# Fitting a minibinder around a monooxygenase lysine

One lysine stands out on our target, a monooxygenase from Burkholderiaceae. Although it carries a charge, the starting 89-residue minibinder surrounds it with greasy side chains and hydrogen-bonds to it through the backbone.

Target sequence: MITEIVFFKLQPDVDLPTLRERYEATAAKWAVNPDLLHKWYFYDAATHEGGGVYVWRTREAAARWHGDDYKAMVERVYGFPPVIRVLDTVAHVDATQGRYEIVGLSG

Starting binder: SSAGSPSAEDIANMSPEELKARIIFVDFIFQELTKLAEKHGTPEDRKIMKEKYEEFKKKPEKFTYGQFAEMAPEFSPKMEMVILTFLVT

A model of the two together, with the target as the first chain:
Amino acid sequence: MITEIVFFKLQPDVDLPTLRERYEATAAKWAVNPDLLHKWYFYDAATHEGGGVYVWRTREAAARWHGDDYKAMVERVYGFPPVIRVLDTVAHVDATQGRYEIVGLSG
Amino acid sequence: SSAGSPSAEDIANMSPEELKARIIFVDFIFQELTKLAEKHGTPEDRKIMKEKYEEFKKKPEKFTYGQFAEMAPEFSPKMEMVILTFLVT
């Protein structure tokens, strides 16, 4: 289980309504992605950045989806390469359901 | 080499269930790109998208997600950018 955080810079003319339209247009493709468990899209007004928090089933899936071809496309679309942090998921908490998981505890 | 897609060798080694799920996923992406071509594309862009979708339907097991980026230059410059924005966002 992998927690991944992707940041991309936005062009000055991309406002929050435009970004919401882009997120709305793309969310459904992630919702049916067989390698993905969770995703949050975000916006940081202080830095004018968008991005996503991804929870992947495997490290291999994260690398396959967000490899060099992906990074080149982000640079072409957004003008800069993405900033990516790839982290081992150690624990997961869902407070709305009162559930948690310690990843790999019995492993 | 494809973003988020398995190699042709990986496809050949998939279970029938994994292959079916991948075909459904690629078909879903084609449906969404068809909508974007209707909204933002030229008449030629819509024609090209329809032709690509028909090619996929003929041999769905041969098409990978990464091929969406590879086909993008065949479209108008505006539609190419719409496709790439959709793929990375």

That residue is the target's Lys29, part of a largely helical site. All structures and binding outcomes here are computed, not measured.

Each step makes one or more swaps in the baseline, the best design so far, and they carry forward only if predicted binding improves. Swapped residues always belong to the binder.

## The binder's loops and helical face

Q: Step 1 is p.Glu61Asp, at a loop residue with no lasting target contact. Would this variant be predicted to bind better or worse than the baseline?

A: Neither; about the same. Asp61 also stays clear of the target, so shortening the acid probably matters little.

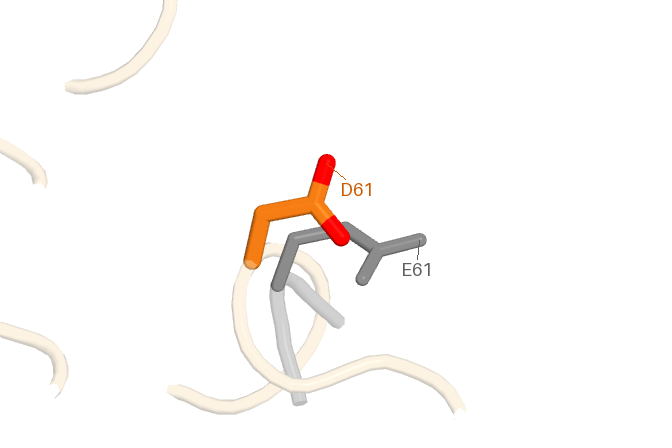
The p.Glu61Asp swap, with the old side chain gray and the new one orange; target residues, blue in other close-ups, are too distant to appear. The close-ups each come from a single predicted structure, whose polar contacts are dashed; only those that persist from model to model count as bonds in the text.

Q: Step 2 is p.Ala3Asp/p.Phe28Leu/p.Thr85Asp. On the target, Ala3 touches Asp69, Phe28 covers Ala28, Lys29 and Val32, and Thr85 meets Arg22 and Val77. What is the expected outcome?

A: Probably unchanged binding. Asp85 forms a salt bridge with target Arg22, but Asp3 puts a like charge beside target Asp69, and Leu28 misses target Lys29. Gains and losses may cancel.

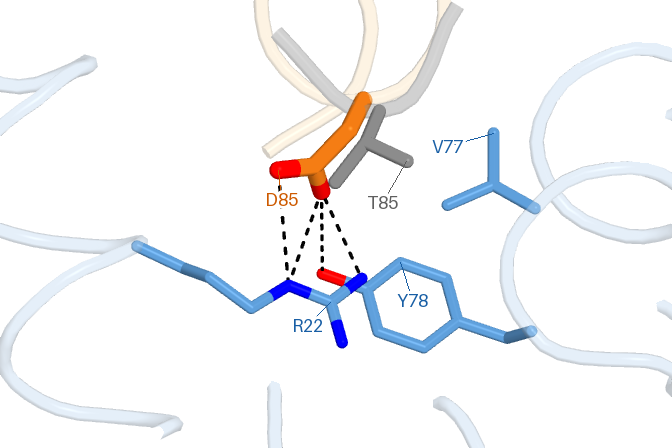
The p.Thr85Asp swap beside target Arg22, Val77 and Tyr78.

Q: Binder Phe25 rests against target Val32, Asn33 and Trp65. Does step 3, p.Phe25Asn, raise, lower or preserve predicted binding?

A: It lowers it. Asn25 only grazes target Trp65. A small polar amide is probably a poor cover for this largely nonpolar patch.

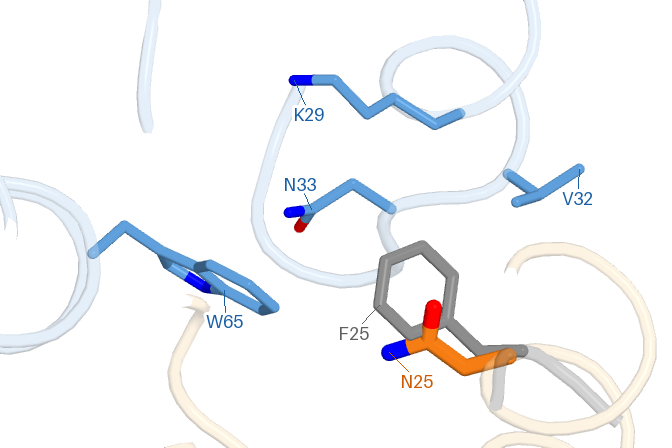
The p.Phe25Asn swap with target Lys29, Val32, Asn33 and Trp65.

Q: Binder Ala69 touches target Met73. With p.Ala69Leu in step 4, is modelled binding increased, decreased or unchanged?

A: Unchanged. Leu69 reaches target Asp69 as well as Met73, but a greasy side chain likely gains little from meeting an acid.

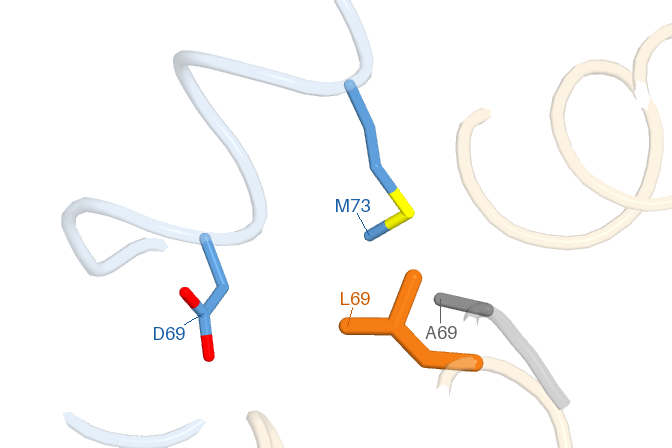
The p.Ala69Leu swap with target Asp69 and Met73.

## The C-terminal helix

Q: Step 5, p.Glu80Tyr, replaces the salt-bridge partner of target Arg76. Does the variant retain less predicted affinity than the baseline?

A: No, it retains about the same. Tyr80 lies against that arginine and hydrogen-bonds to it, which may make up for the lost charge pair.

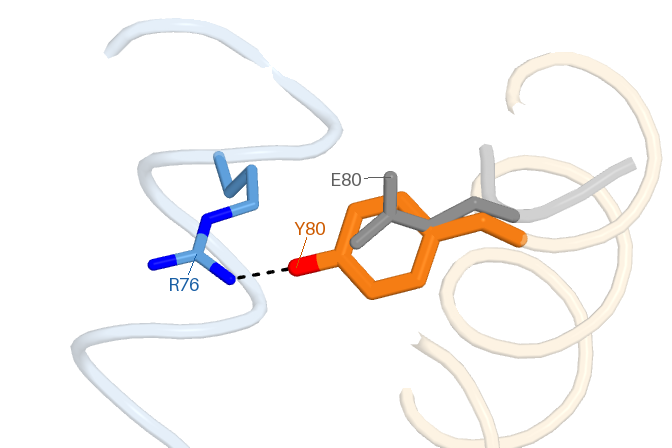
The p.Glu80Tyr swap beside target Arg76.

Q: Step 6 is p.Gly4Ser/p.Val88Ile. Gly4 shares a backbone hydrogen bond with target Arg64, while Val88 sits in a pocket of target Tyr70, Met73, Val74, Val77 and Tyr78. Is affinity expected to increase?

A: No; no change is expected. Ser4 lets go of the target, while Ile88 fills the same pocket and adds a backbone hydrogen bond to target Tyr70. The pocket seems to have room for another carbon.

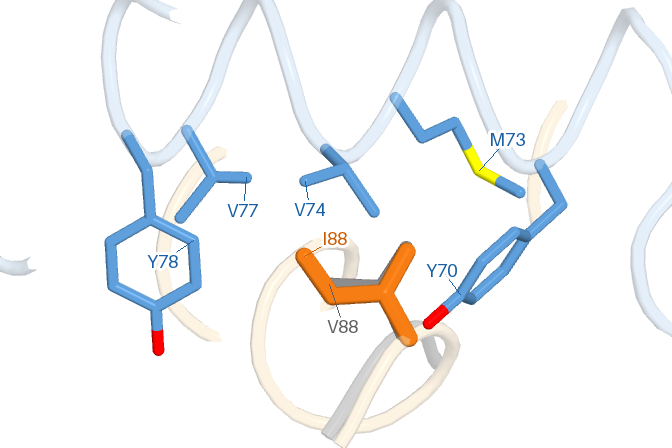
The p.Val88Ile swap among target Tyr70, Met73, Val74, Val77 and Tyr78.

Q: Step 7, p.Ser1Gly/p.Val88Ile, pairs that pocket swap with one at Ser1, which brushes target Asp69. Would predicted binding be better or worse than the baseline's?

A: Neither; about the same. Gly1 remains marginal and Ile88 keeps valine's neighbours. Binder Thr85 loses target Val77, and binder Thr89 its hydrogen bond to target Tyr78, at no evident net cost.

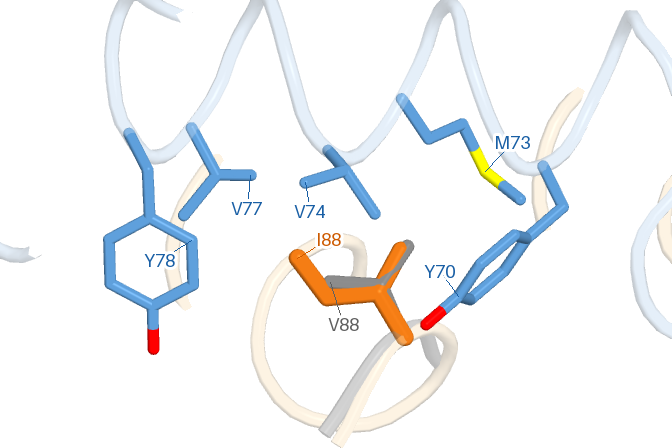
The p.Val88Ile swap with target Tyr70, Met73, Val74, Val77 and Tyr78 around it.

Q: Step 8, p.Val88Met, changes only the valine in that pocket. What outcome is expected?

A: Probably diminished binding. Met88 meets the same pocket residues and makes a backbone hydrogen bond to target Tyr70. The losses at binder Thr85 and Thr89 match step 7, so they don't explain the drop. The pocket may prefer a compact, branched side chain to a long, flexible one.

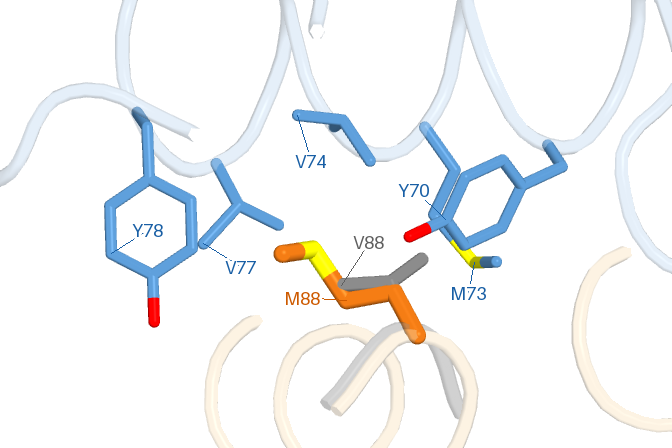
The p.Val88Met swap among target Tyr70, Met73, Val74, Val77 and Tyr78.

## Along the target's Lys29 and Arg76 helices

Q: Step 9 is p.Asp10Glu/p.Ile29Ser. Asp10 has no stable target partner, and Ile29 leans on target Lys29. Does the pair raise, lower or preserve predicted binding?

A: It raises it, and both swaps enter the baseline. Glu10 finds no steady partner here, and Ser29 hardly reaches the lysine. Elsewhere, binder Ala21, Ile24 and Phe25 gain target Pro34, Val32 and Trp30 respectively, though the binder's tail loses some hydrogen bonds. Its second helix may settle differently, but neither swap can be credited alone.

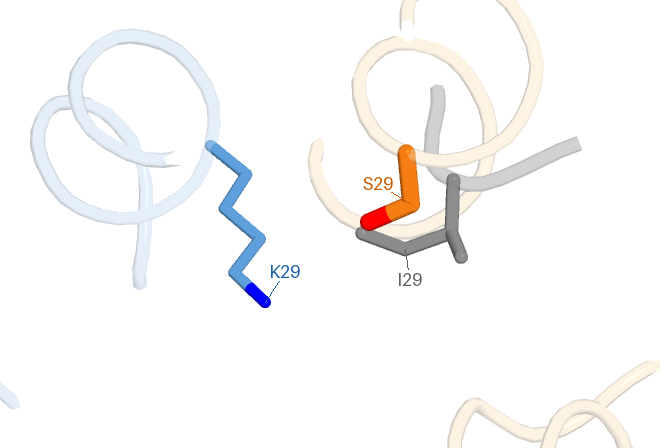
The p.Ile29Ser swap beside target Lys29.

Q: Binder Leu84 lies across target Met73 and Arg76. With p.Leu84Tyr in step 10, is computed binding increased, decreased or unchanged?

A: Unchanged. Tyr84 keeps both partners and hydrogen-bonds to the arginine, perhaps just replacing a bond to water.

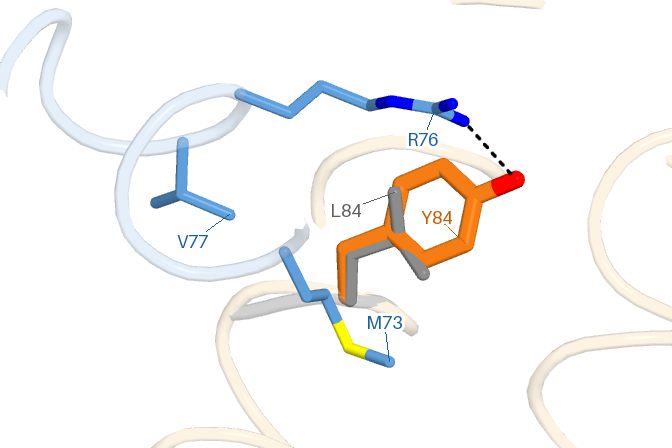
The p.Leu84Tyr swap with target Met73, Arg76 and Val77.

Q: Step 11 is p.Arg22Lys/p.Met81Trp. Binder Arg22 touches target Pro34, forms a salt bridge with target Asp35 and sits near the like-charged target Arg64. Met81 meets target Arg76. Does the variant retain less predicted affinity?

A: Yes, it retains less. Lys22 makes no lasting contact, and Trp81 meets target Val77 instead. The lost salt bridge is a plausible cause, but so is tryptophan's bulk.

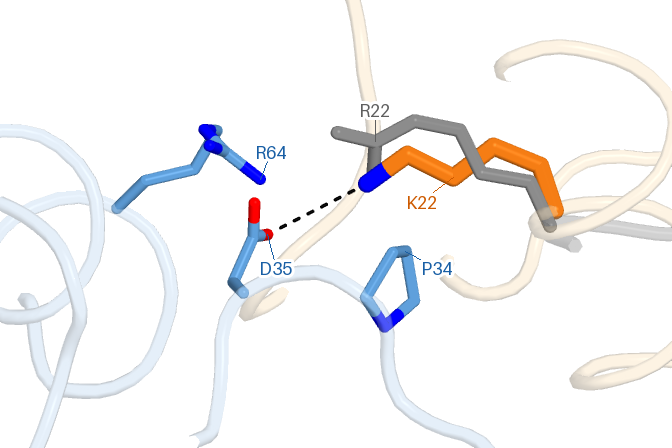
The p.Arg22Lys swap with target Pro34, Asp35 and Arg64.

Q: Step 12 is p.Ser5Gly/p.Ala21Glu/p.Val26Leu. Ser5 skims target Arg64, Ala21 touches target Pro34, and Val26 has no regular partner. Is affinity expected to rise?

A: No; it should stay about level. Glu21 keeps the proline, Leu26 remains uninvolved, and Gly5 skims target Arg64 and Trp65. Binder Pro6 gains contact with that arginine as binder Gly4 loses its backbone bond there, possibly an even trade.

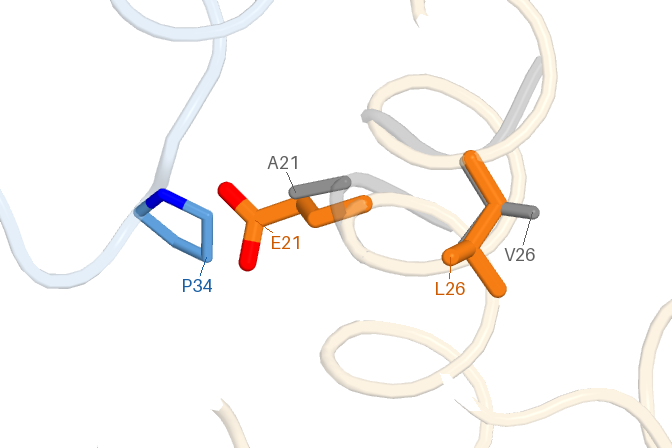
The p.Ala21Glu/p.Val26Leu swaps with target Pro34.

Q: Step 13 is p.Phe28Trp/p.Leu84Phe. Phe28 covers target Ala28, Lys29 and Val32, and Leu84 spans target Met73 and Arg76. Would the variant be predicted to bind better or worse?

A: Worse than the baseline. Trp28 loses the lysine, while Phe84 keeps leucine's partners. Since position 84 tolerates tyrosine, suspicion falls on the larger ring at 28, though this step doesn't isolate it.

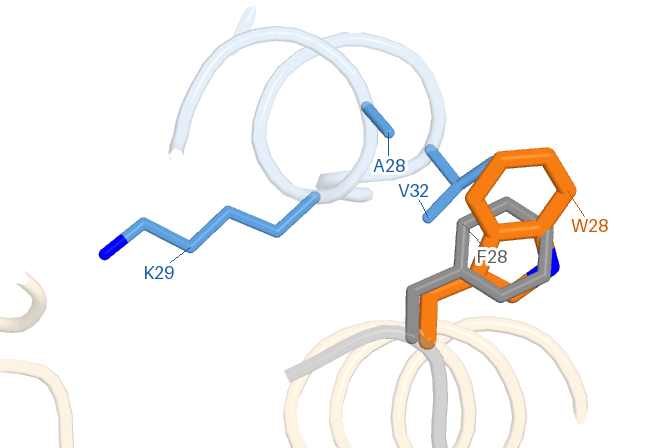
The p.Phe28Trp swap with target Ala28, Lys29 and Val32.

## The chain ends and the second helix

Q: The binder's terminal Thr89 nestles against target Arg22, Tyr23 and Thr26, with backbone hydrogen bonds to target Trp30 and Lys39. What is expected from step 14, p.Thr89Ile?

A: Probably unchanged binding. Ile89 keeps these contacts and adds target Phe8 and Tyr41. The backbone bonds and branched shape, common to both residues, may matter more than extra reach.

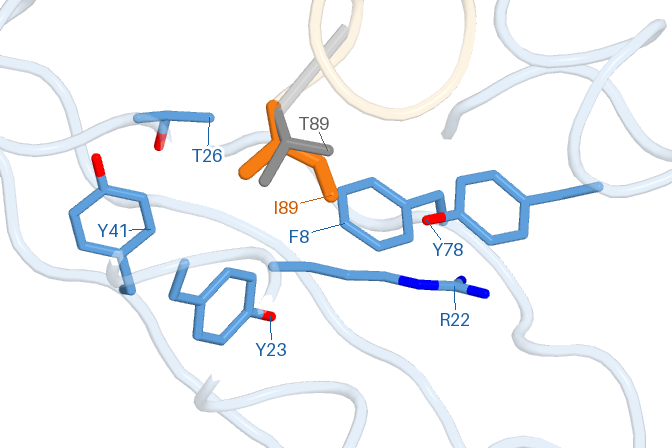
The p.Thr89Ile swap with target Phe8, Arg22, Tyr23, Thr26, Tyr41 and Tyr78.

Q: Step 15, p.Phe28Val, replaces the ring over target Ala28, Lys29 and Val32. Does it raise, lower or preserve modelled binding?

A: It raises it, and Val28 joins the baseline. Valine keeps the same partners, while binder Glu32 and Leu36 now reach target Ala28 and Ala25 respectively. Binder Thr89 regains its bond to target Tyr78, although binder Phe25 loses target Trp30. A smaller side chain probably lets the helices draw closer.

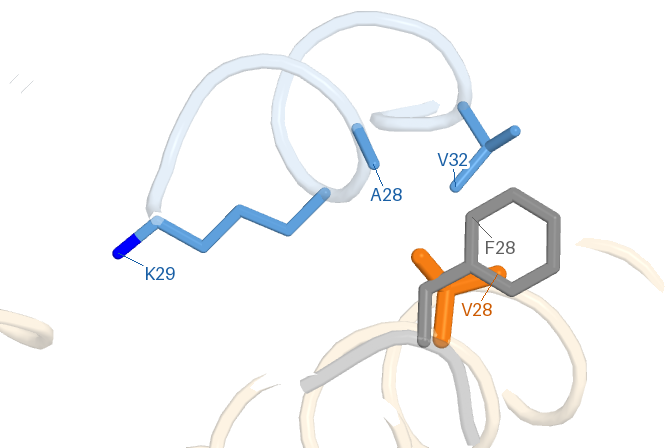
The p.Phe28Val swap with target Ala28, Lys29 and Val32.

Q: Step 16 is p.Ser2Pro/p.Ser5Gly/p.Leu36Val. Ser2 grazes target Asp69, Ser5 grazes target Arg64, and Leu36 rests on target Ala25. Is predicted binding increased, decreased or unchanged?

A: Increased, so all three swaps carry forward. Pro2 and Val36 touch only lightly, but Gly5 takes over binder Gly4's backbone bond to target Arg64. Binder Pro6 settles against target Arg64 and Trp65, and binder His40 hydrogen-bonds to target Glu21. A reshaped loop may help, though Gly5 brings no net gain in step 12, and credit belongs to the set.

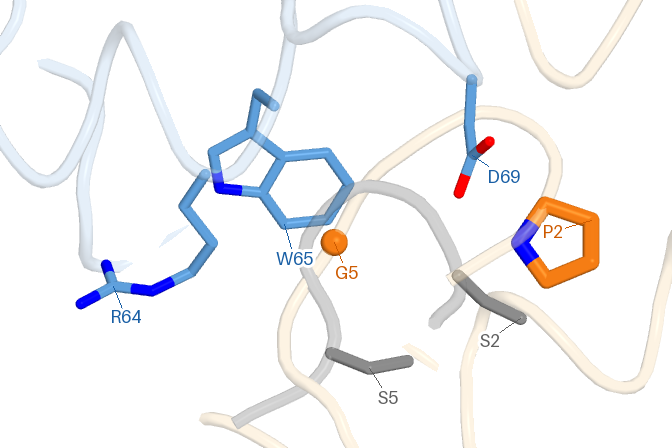
The p.Ser2Pro/p.Ser5Gly swaps with target Arg64, Trp65 and Asp69.

Q: Binder Phe25 now contacts target Lys29, Val32, Asn33 and Trp65. Does p.Phe25Val, step 17, retain less predicted affinity?

A: No, it retains about the same. Val25 keeps target Val32 and Asn33, while binder Tyr65 and Leu87 gain contacts with target Lys29. Set beside the asparagine result, this suggests that nonpolar character matters more here than a ring.

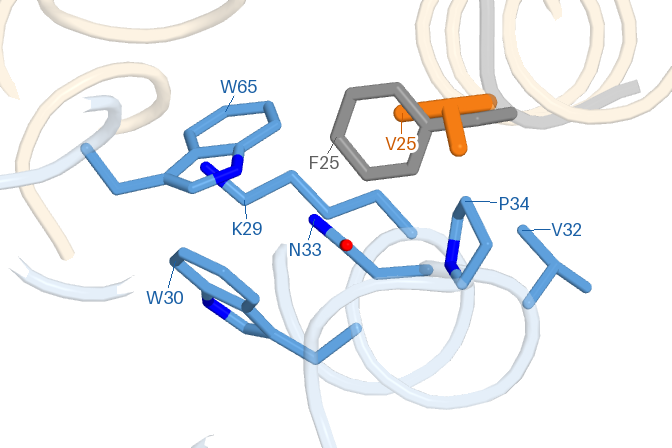
The p.Phe25Val swap with target Lys29, Trp30, Val32, Asn33, Pro34 and Trp65.

Q: Binder Thr89 now touches target Tyr23 and Thr26 and hydrogen-bonds to target Trp30, Lys39 and Tyr78. Is step 18, p.Thr89Asn, expected to increase affinity?

A: No; a decrease is expected. Asn89 keeps those bonds but trades its packing against target Thr26 for a backbone hydrogen bond, and binder Pro6 loses target Trp65. Threonine and isoleucine both branch next to the backbone and carry a methyl group, which may suit this recess better than an amide.

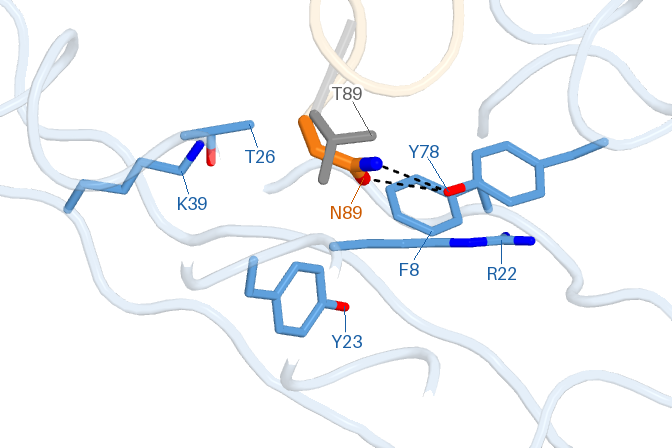
The p.Thr89Asn swap with target Phe8, Arg22, Tyr23, Thr26, Lys39 and Tyr78.

## The whole interface

The best design comes from step 16 and carries p.Ser2Pro/p.Ser5Gly/p.Asp10Glu/p.Phe28Val/p.Ile29Ser/p.Leu36Val. Its predicted binding is far better than the start's, and its interface is modelled with confidence.

Final binder: SPAGGPSAEEIANMSPEELKARIIFVDVSFQELTKVAEKHGTPEDRKIMKEKYEEFKKKPEKFTYGQFAEMAPEFSPKMEMVILTFLVT

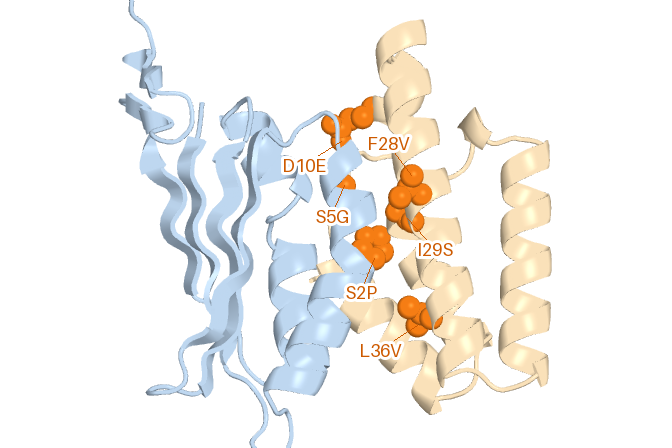
The final complex, with the target pale blue, the binder pale orange and side chains that differ from the start as orange spheres.

The predictions favor compact, branched residues at the binder's C-terminus: valine or isoleucine at 88 for the pocket beside target Tyr70, and threonine or isoleucine at 89, with backbone bonds to target Trp30 and Lys39. Binder Phe86, never varied, lies against target Lys29. Facing target Arg76, position 80 accepts glutamate or tyrosine, and 84 leucine or tyrosine.

On the binder's second helix, they favor a nonpolar residue at 25 and a small one, valine, at 28. Ser29, Val36, the loop's Pro2 and Gly5, and Glu10 are supported only in combination. At the edges of the final model, binder Glu10 and Lys39 form salt bridges with target Arg64 and Glu21 respectively.

The predictions argue against asparagine at binder position 25 or 89, methionine at 88, and the pairs p.Arg22Lys/p.Met81Trp and p.Phe28Trp/p.Leu84Phe. Overall, they favor side chains small enough to let the binder's helix lie close while keeping the target's nonpolar patches covered.